The target is a heavy-metal-associated domain-containing protein from Bacillaceae.

Target sequence: MLTRRRIKLEKRVVKLEGMTNEQDAVKIQSALNDVWGVRQVHVSLQKQLATLSFNEDAASYEDFLQAIKDTGFTIETSNQ

Starting minibinder: SSNEELADAFEREMMELARELRRKYRIYRPPEEFMKRRIREFARKYGVSEEVRRRLERLAERYAGEGNMDDFLEEAREIIERA

The predicted pose of the binder on its target:
């Protein structure tokens, strides 16, 4: 019988700027999926955001922000 | 069991590798060579049999560059727990 893994799953929303077509969304989705620890990624062109879930023992929210920045897209700062 | 604890330790080691590579090199998906080296270090540290080590290294070959972390770790757990 397989032992069910315990995962500290975290969900975050990243607000983005400047996605203008589906190619932009695919690029961002690919960048987020490259971060080991990611569980699910959904990128919405219409809402200009990405929703992601990840194993917080393997990755941090900042890792995903850096991956997006490395693609050249701008992350909306949400300190407001 | 002790095999479950060993599998937990393996997961922690591989998660630490992923974090190290991101922080030091901006490498988001561990390359095969880094995974294999960490697997060999793990096997020495915990006294893992050569057969289990080889199976874990072959698994890393399959997942380097293609698979996600969850699938790799789940199959690794099966290998370790069945040992």
């Amino acid at each position: 019988m397989l032992t069910r893994r315990r995962i500290k799953l975290e969900k975050r929303v990243v607000k983005l700027e400047g996605m203008t077509n589906e190619q932009d969304a695919v690029k961002i989705q690919s960048a987020l999926n490259d971060v080991w620890g990611v569980r699910q990624v959904h990128v919405s062109l219409q809402k200009q955001l990405a929703t992601l879930s990840f194993n917080e023992d393997a990755a941090s929210y900042e890792d995903f922000l850096q991956a997006i920045k490395d693609t050249g897209f701008t992350i909306e700062t949400s300190n407001q | 069991s002790s095999n479950e604890e060993l599998a937990d330790a393996f997961e922690r080691e591989m998660m630490e590798l992923a974090r190290e590579l991101r922080r030091k090199y901006r490498i988001y998906r561990p390359p095969e060579e880094f995974m294999k080296r960490r697997i060999r270090e793990f096997a020495r540290k915990y006294g893992v049999s050569e057969e289990v080590r080889r199976r874990l290294e072959r698994l890393a070959e399959r997942y380097a560059g293609e698979g996600n972390m969850d699938d790799f770790l789940e199959e690794a757990r099966e290998i370790i727990e069945r040992a």

All structures and changes in binding described here are computed predictions, not laboratory measurements.

The first trial puts methionine in place of the binder's Ala18 and proline in place of Arg22, both in helix 1. Ala18 rests against target Trp36, while Arg22 forms a salt bridge with target Asp63 and hydrogen-bonds to the nearby backbone. The mutant is predicted to fall far short of the starting design, which remains the current lead. No reliable complex emerges. Proline cannot replace arginine's bonds and probably disturbs the helix, while methionine may crowd Trp36.

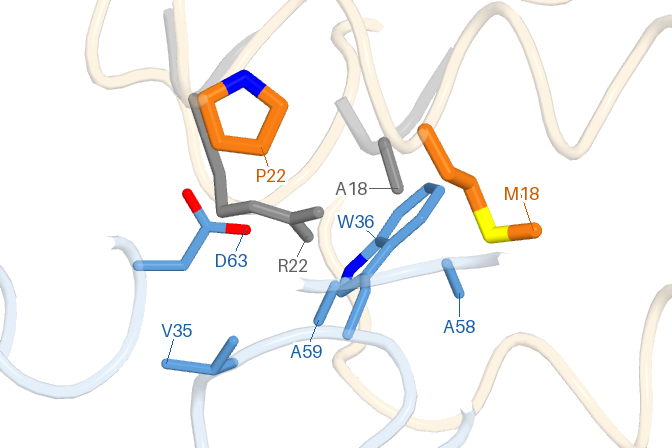
Pro22 and Met18 near target Trp36 and Asp63, with old side chains gray, new ones orange and target residues blue. Only one of the repeated predictions is pictured each time, with dashes for its possible hydrogen bonds; the text counts only contacts that most of the models share.

Next come asparagine in place of Met15, which lies against target Asp57 and Ala58, and aspartate in place of Glu74, a helix 4 partner of target Arg5. The modelled association improves greatly, and this variant becomes the current lead. Asn15 hydrogen-bonds to target Trp36, suggesting that a compact polar group suits this site. Asp74 keeps the salt bridge and also nestles against Arg5. Either mutation could account for the gain.

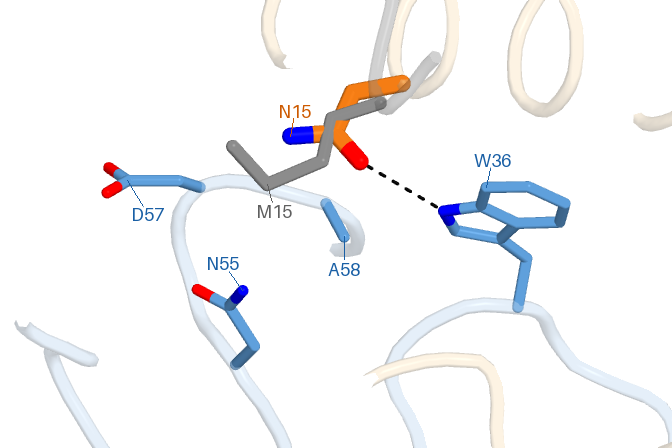
Asparagine in place of Met15, with target Trp36, Asp57 and Ala58.

Two binder loop positions follow: leucine in place of Pro30, which touches target Trp36, and serine in place of Gly67, which grazes target Asn33. The predicted grip is about as tight as that of the current lead, which stays. Both new residues reproduce the old contacts, although binder Met14 and Met35 slip off Trp36.

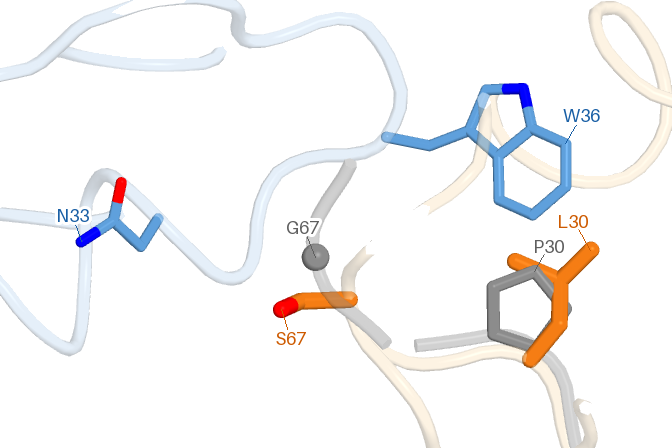
Leu30 and Ser67 with target Asn33 and Trp36.

Another trial places alanine at Arg26, a loop residue that touches target Gln66 and pairs with target Asp70, and returns Asp74, beside target Arg5, to glutamate. Computationally, this binder compares unfavorably with the current lead. Ala26 makes no lasting contact, and Glu74 only skims target Arg4 and Arg5. Losing salt bridges at both sites is the likely cost.

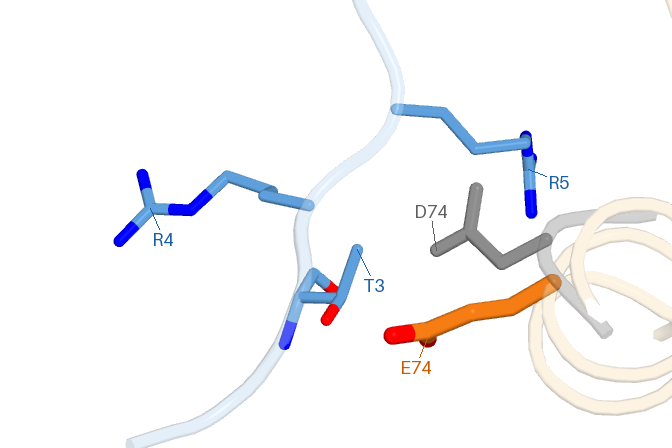
Glutamate in place of Asp74, with target Thr3, Arg4 and Arg5.

In helix 4, asparagine replaces Arg77, which leans on target Arg5, and tyrosine replaces Glu81, which hydrogen-bonds to target Thr3. The variant is predicted to be neither stronger nor weaker, and is set aside. Asn77 meets target Arg4 and Tyr81 meets Leu2, while binder Glu11 and Asp70 switch their salt bridges from Arg5 to Arg4. This end of the target seems able to trade partners.

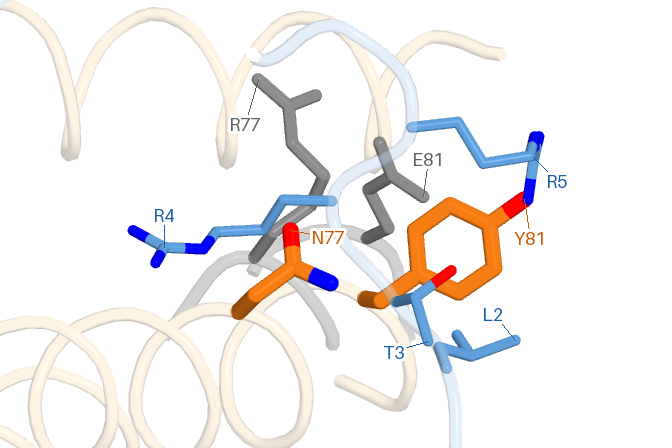
Asn77 and Tyr81 with target Leu2, Thr3, Arg4 and Arg5.

Now tyrosine goes in place of Glu13, which has no stable target contact, and alanine in place of Met69, which meets target Trp36 from helix 4. What we see is tighter predicted binding, and both mutations pass into the current lead. Tyr13 stays clear of the target, Ala69 still touches Trp36, and binder Asn15 gains a hydrogen bond to the backbone of target Asp57. A smaller neighbor may let Trp36 settle better, though an indirect effect of Tyr13 is possible.

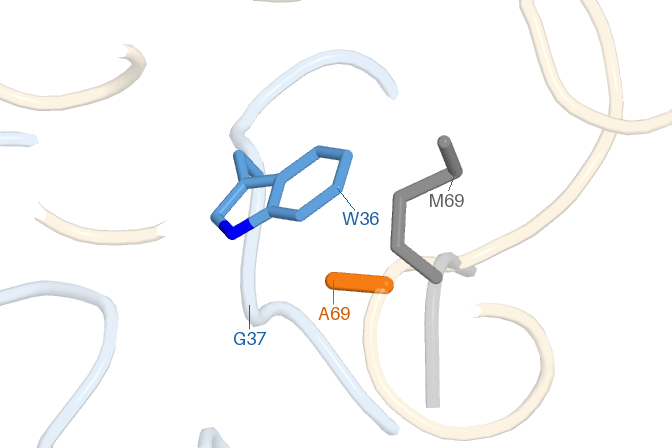
Alanine in place of Met69, with target Trp36 and Gly37.

Tyrosine in place of Arg19 is then paired with phenylalanine in place of Tyr28. Arg19 bonds to the backbone of target Asp57; Tyr28, in a loop, lies over target Val35 and hydrogen-bonds to Asp70 and the Ala67 backbone. This binder underperforms the current lead in the prediction. Tyr19 loses touch with the target. Phe28 keeps the nonpolar contact and a backbone bond to target Trp36 but, lacking a hydroxyl, gives up the Asp70 and Ala67 bonds. Either loss could matter.

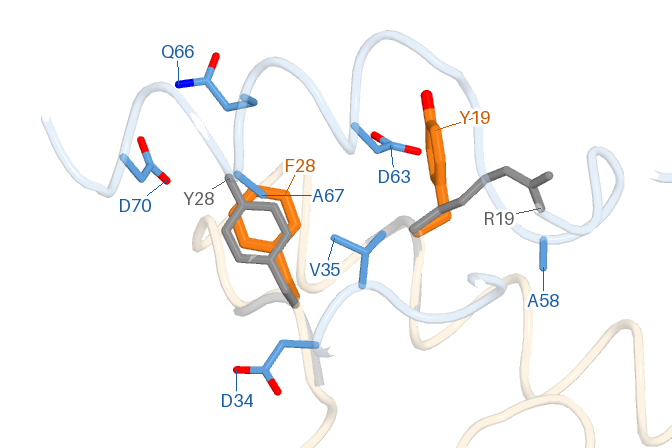
Phe28 and Tyr19 with target Val35, Ala58, Ala67 and Asp70.

Leucine in place of Pro30 and serine in place of Gly67 return on the newer lead, where Pro30 touches target Trp36 and Gly67 has no regular partner. The computed association seems to hold, and the current lead is retained. Leu30 still meets Trp36, and Ser67 now bonds to the backbone of target Asn33 and Gly37. These added bonds bring no evident benefit.

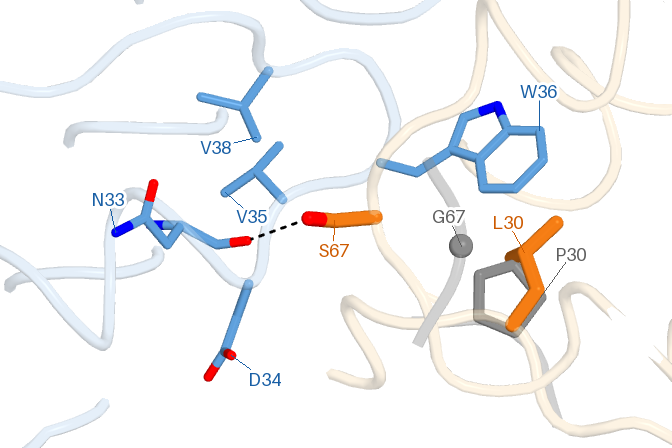
Ser67 and Leu30 with target Asn33, Asp34 and Trp36, the old binder laid onto the new pose.

The next mutations are aspartate in place of Arg22, the partner of target Asp63, and tyrosine in place of Ala69, beside target Trp36. The binder is expected to hold on far more loosely than the current lead, and it finds no dependable placement. Asp22 would face a like charge, and Tyr69 may be too bulky for the space beside Trp36.

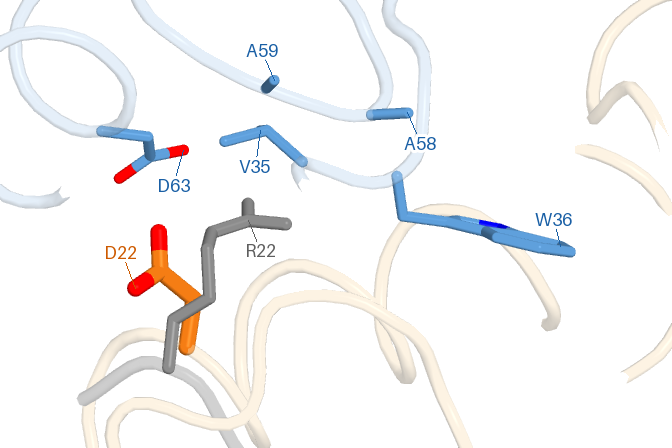
Aspartate in place of Arg22, with target Ala58, Ala59 and Asp63.

Lysine is tried in place of both Glu11, paired with target Arg5, and Arg26, paired with target Asp70. The computed binding compares unfavorably with the current lead's. Lys11 turns to target Asp57, and Lys26 keeps the Asp70 bridge but leaves Gln66. Binder Tyr28 also loses its backbone bond to target Trp36. A new salt bridge apparently does not make up for the disturbed network.

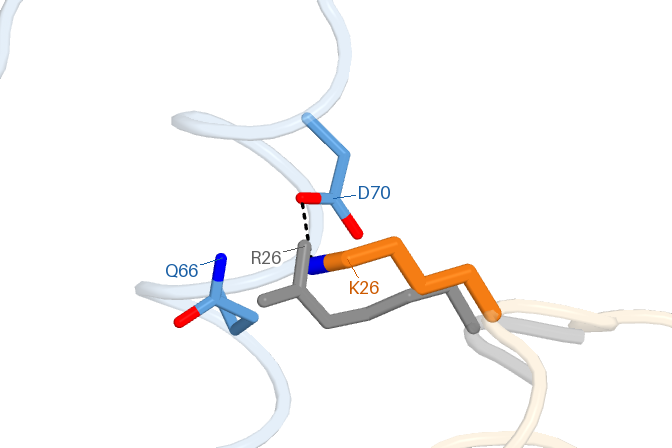
Lysine in place of Arg26, with target Gln66 and Asp70.

A further variant carries glutamine in place of Arg26 and phenylalanine in place of Tyr28, whose original side chains both bond to target Asp70. It is the weaker binder by prediction. Gln26 only brushes Asp70, Phe28 cannot hydrogen-bond to it, and binder Arg29 loses its salt bridge with target Asp34. The loop seems to need polar anchors as well as nonpolar contact.

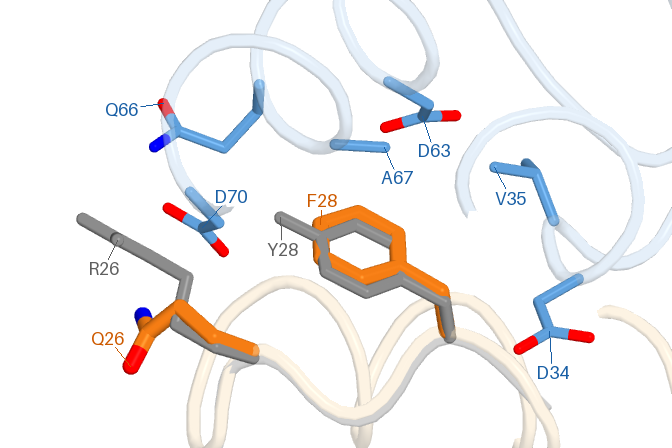
Phe28 and Gln26 with target Asp34, Val35, Gln66 and Asp70.

Arginine in place of Glu11 is combined with tyrosine in place of the binder's own Asp70. Both acids pair with target Arg5, and the aspartate also engages target Arg39, Asn55 and Ile7. The modelled result is looser binding. Arg11 reaches target Asp57, and Tyr70 keeps contact with Ile7 and Arg39, but the salt bridges to Arg5 and Arg39 disappear, including that from binder Asp74. This basic patch probably needs negative charge opposite it.

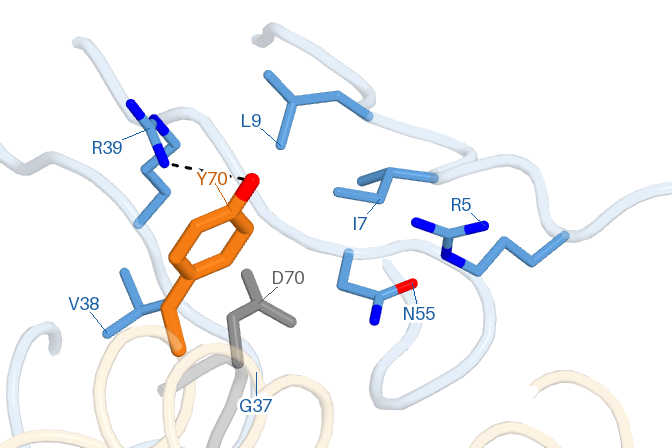
Tyrosine in place of binder Asp70, with target Arg5, Ile7, Arg39 and Asn55.

Glycine then goes in place of Ala18, against target Trp36, and tyrosine in place of Arg26, against target Gln66 and Asp70. The predicted binding falls far below the current lead's. Gly18 scarcely reaches Trp36, and Tyr26 finds no lasting partner. Beyond the lost salt bridge, glycine removes a methyl group from the tryptophan's surroundings and may loosen helix 1.

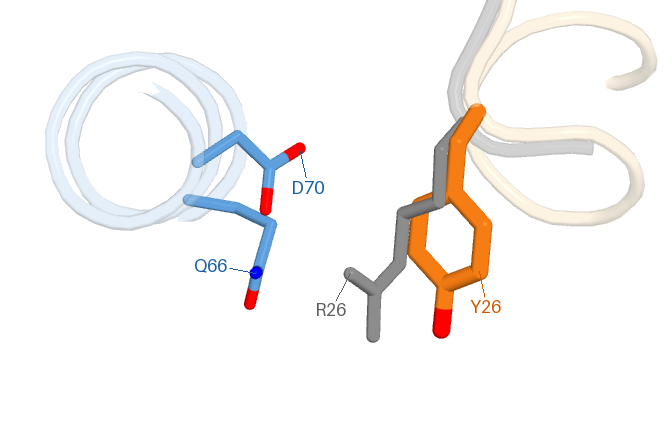
Tyrosine in place of Arg26, with target Gln66 and Asp70.

Methionine in place of Arg26 comes with tyrosine in place of Arg29. These arginines pair with target Asp70 and Asp34 respectively, and Arg29 also bonds to the Asn33 backbone. The modelled association seems to deteriorate. Met26 makes only glancing contact, and Tyr29 shifts to target Trp36. Uncharged side chains appear to be poor substitutes opposite these aspartates.

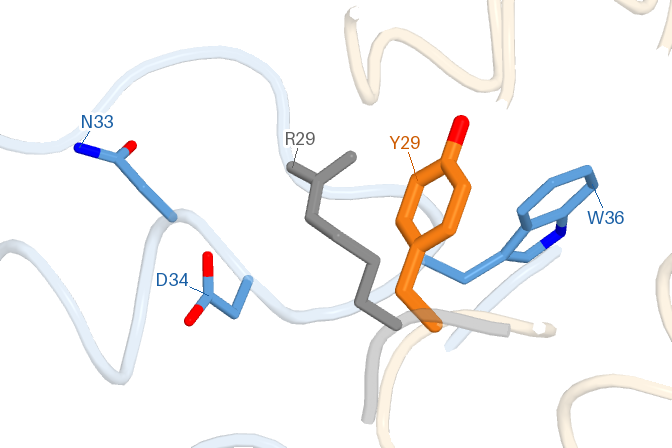
Tyrosine in place of Arg29, with target Asn33, Asp34 and Trp36.

Another trial introduces lysine in place of Tyr28, which covers target Val35 and Ala67, and arginine in place of binder Asp70, which bridges target Arg5 and Arg39. The predicted hold is much looser than the current lead's, with no trustworthy arrangement of the two chains. Lysine removes the aromatic surface, while arginine likely brings repulsion to the basic patch.

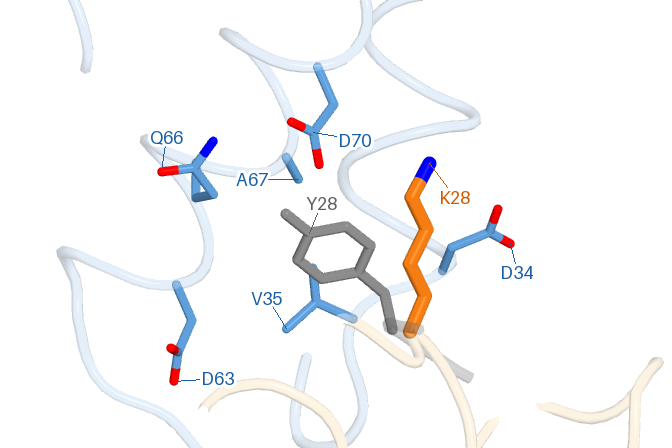
Lysine in place of Tyr28, with target Val35, Ala67 and Asp70.

Isoleucine in place of Arg22, which bonds to target Asp63 and the Ala58 backbone, accompanies tryptophan in place of Pro30, next to target Trp36. Computationally, the binder fares far worse than the current lead. Ile22 touches Asp63 but cannot pair with it. Trp30 meets Trp36, yet binder Met35 and the Tyr28 backbone lose their hold on that residue. Lost charge and added bulk may both contribute.

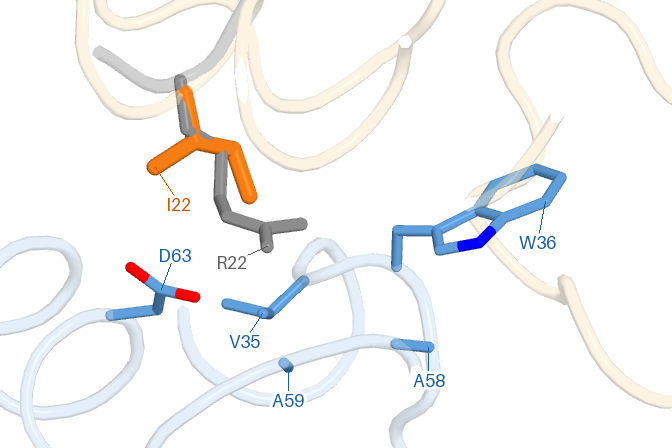
Isoleucine in place of Arg22, with target Ala58, Ala59 and Asp63.

The binder's two links to target Asp70 change again, with lysine in place of Arg26 and phenylalanine in place of Tyr28. This variant is predicted to be weaker than the current lead. Phe28 stays on target Val35 and Ala67, but Lys26 now hardly reaches Asp70. Keeping a positive charge and a ring seems insufficient, perhaps because the guanidinium and hydroxyl groups fix the loop's geometry.

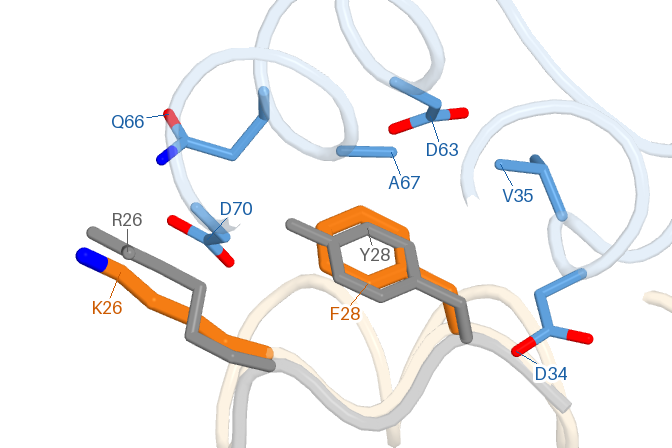
Phe28 and Lys26 with target Val35, Gln66, Ala67 and Asp70.

Glutamine is introduced in place of both Glu4, which has no consistent target contact, and Asp74, which pairs with target Arg5. Predicted binding holds steady, and the current lead is kept. Gln4 hydrogen-bonds to target Thr3, and Gln74 lies against Arg5 and bonds to its backbone. The charge at position 74 thus looks dispensable when other contacts can compensate.

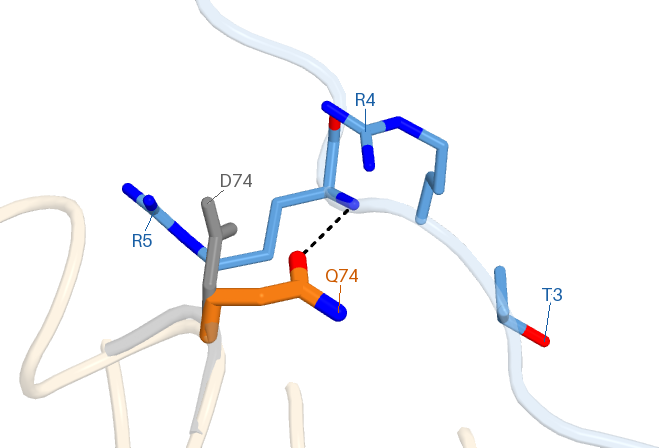
Glutamine in place of Asp74, with target Thr3, Arg4 and Arg5.

The best design overall comes from the sixth trial and carries Tyr13, Asn15, Ala69 and Asp74. It is predicted to bind far better than the starting design, with a confidently modelled interface.

Final sequence: SSNEELADAFERYMNELARELRRKYRIYRPPEEFMKRRIREFARKYGVSEEVRRRLERLAERYAGEGNADDFLDEAREIIERA

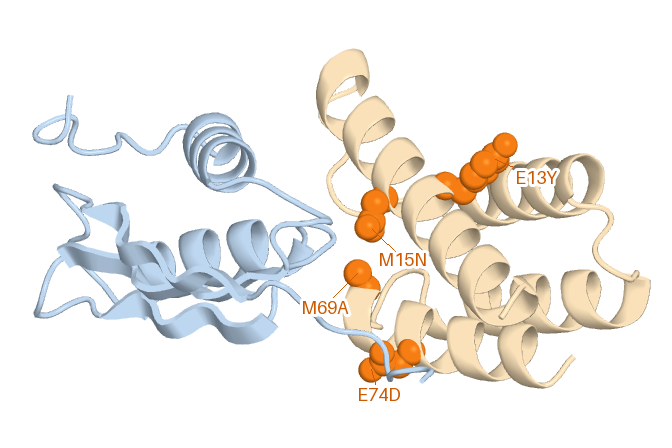
The final complex, with the target pale blue, the binder pale orange and side chains that differ from the start as orange spheres.

The predictions favor a close-fitting pocket for target Trp36, lined by binder Ala18, Pro30, Met35, Ala69, Phe72 and Leu73, with Asn15 supplying hydrogen bonds. Alanine suits positions 18 and 69, and position 30 tolerates leucine. Around this pocket they favor matched charges: binder Arg22, Arg26 and Arg29 opposite target Asp63, Asp70 and Asp34, and binder Glu11 and Asp70 opposite the basic patch of Arg5 and Arg39. Position 74 accepts aspartate or glutamine, and position 28 is best served by tyrosine, with both its ring and its hydroxyl.

Because the mutations came in pairs, individual contributions remain inferences. The predictions nevertheless argue against replacing Arg22 or Arg26, even with lysine at 26, and against phenylalanine at 28, positive charge at 11 or 70, glycine at 18, and bulky substitutions that crowd target Trp36.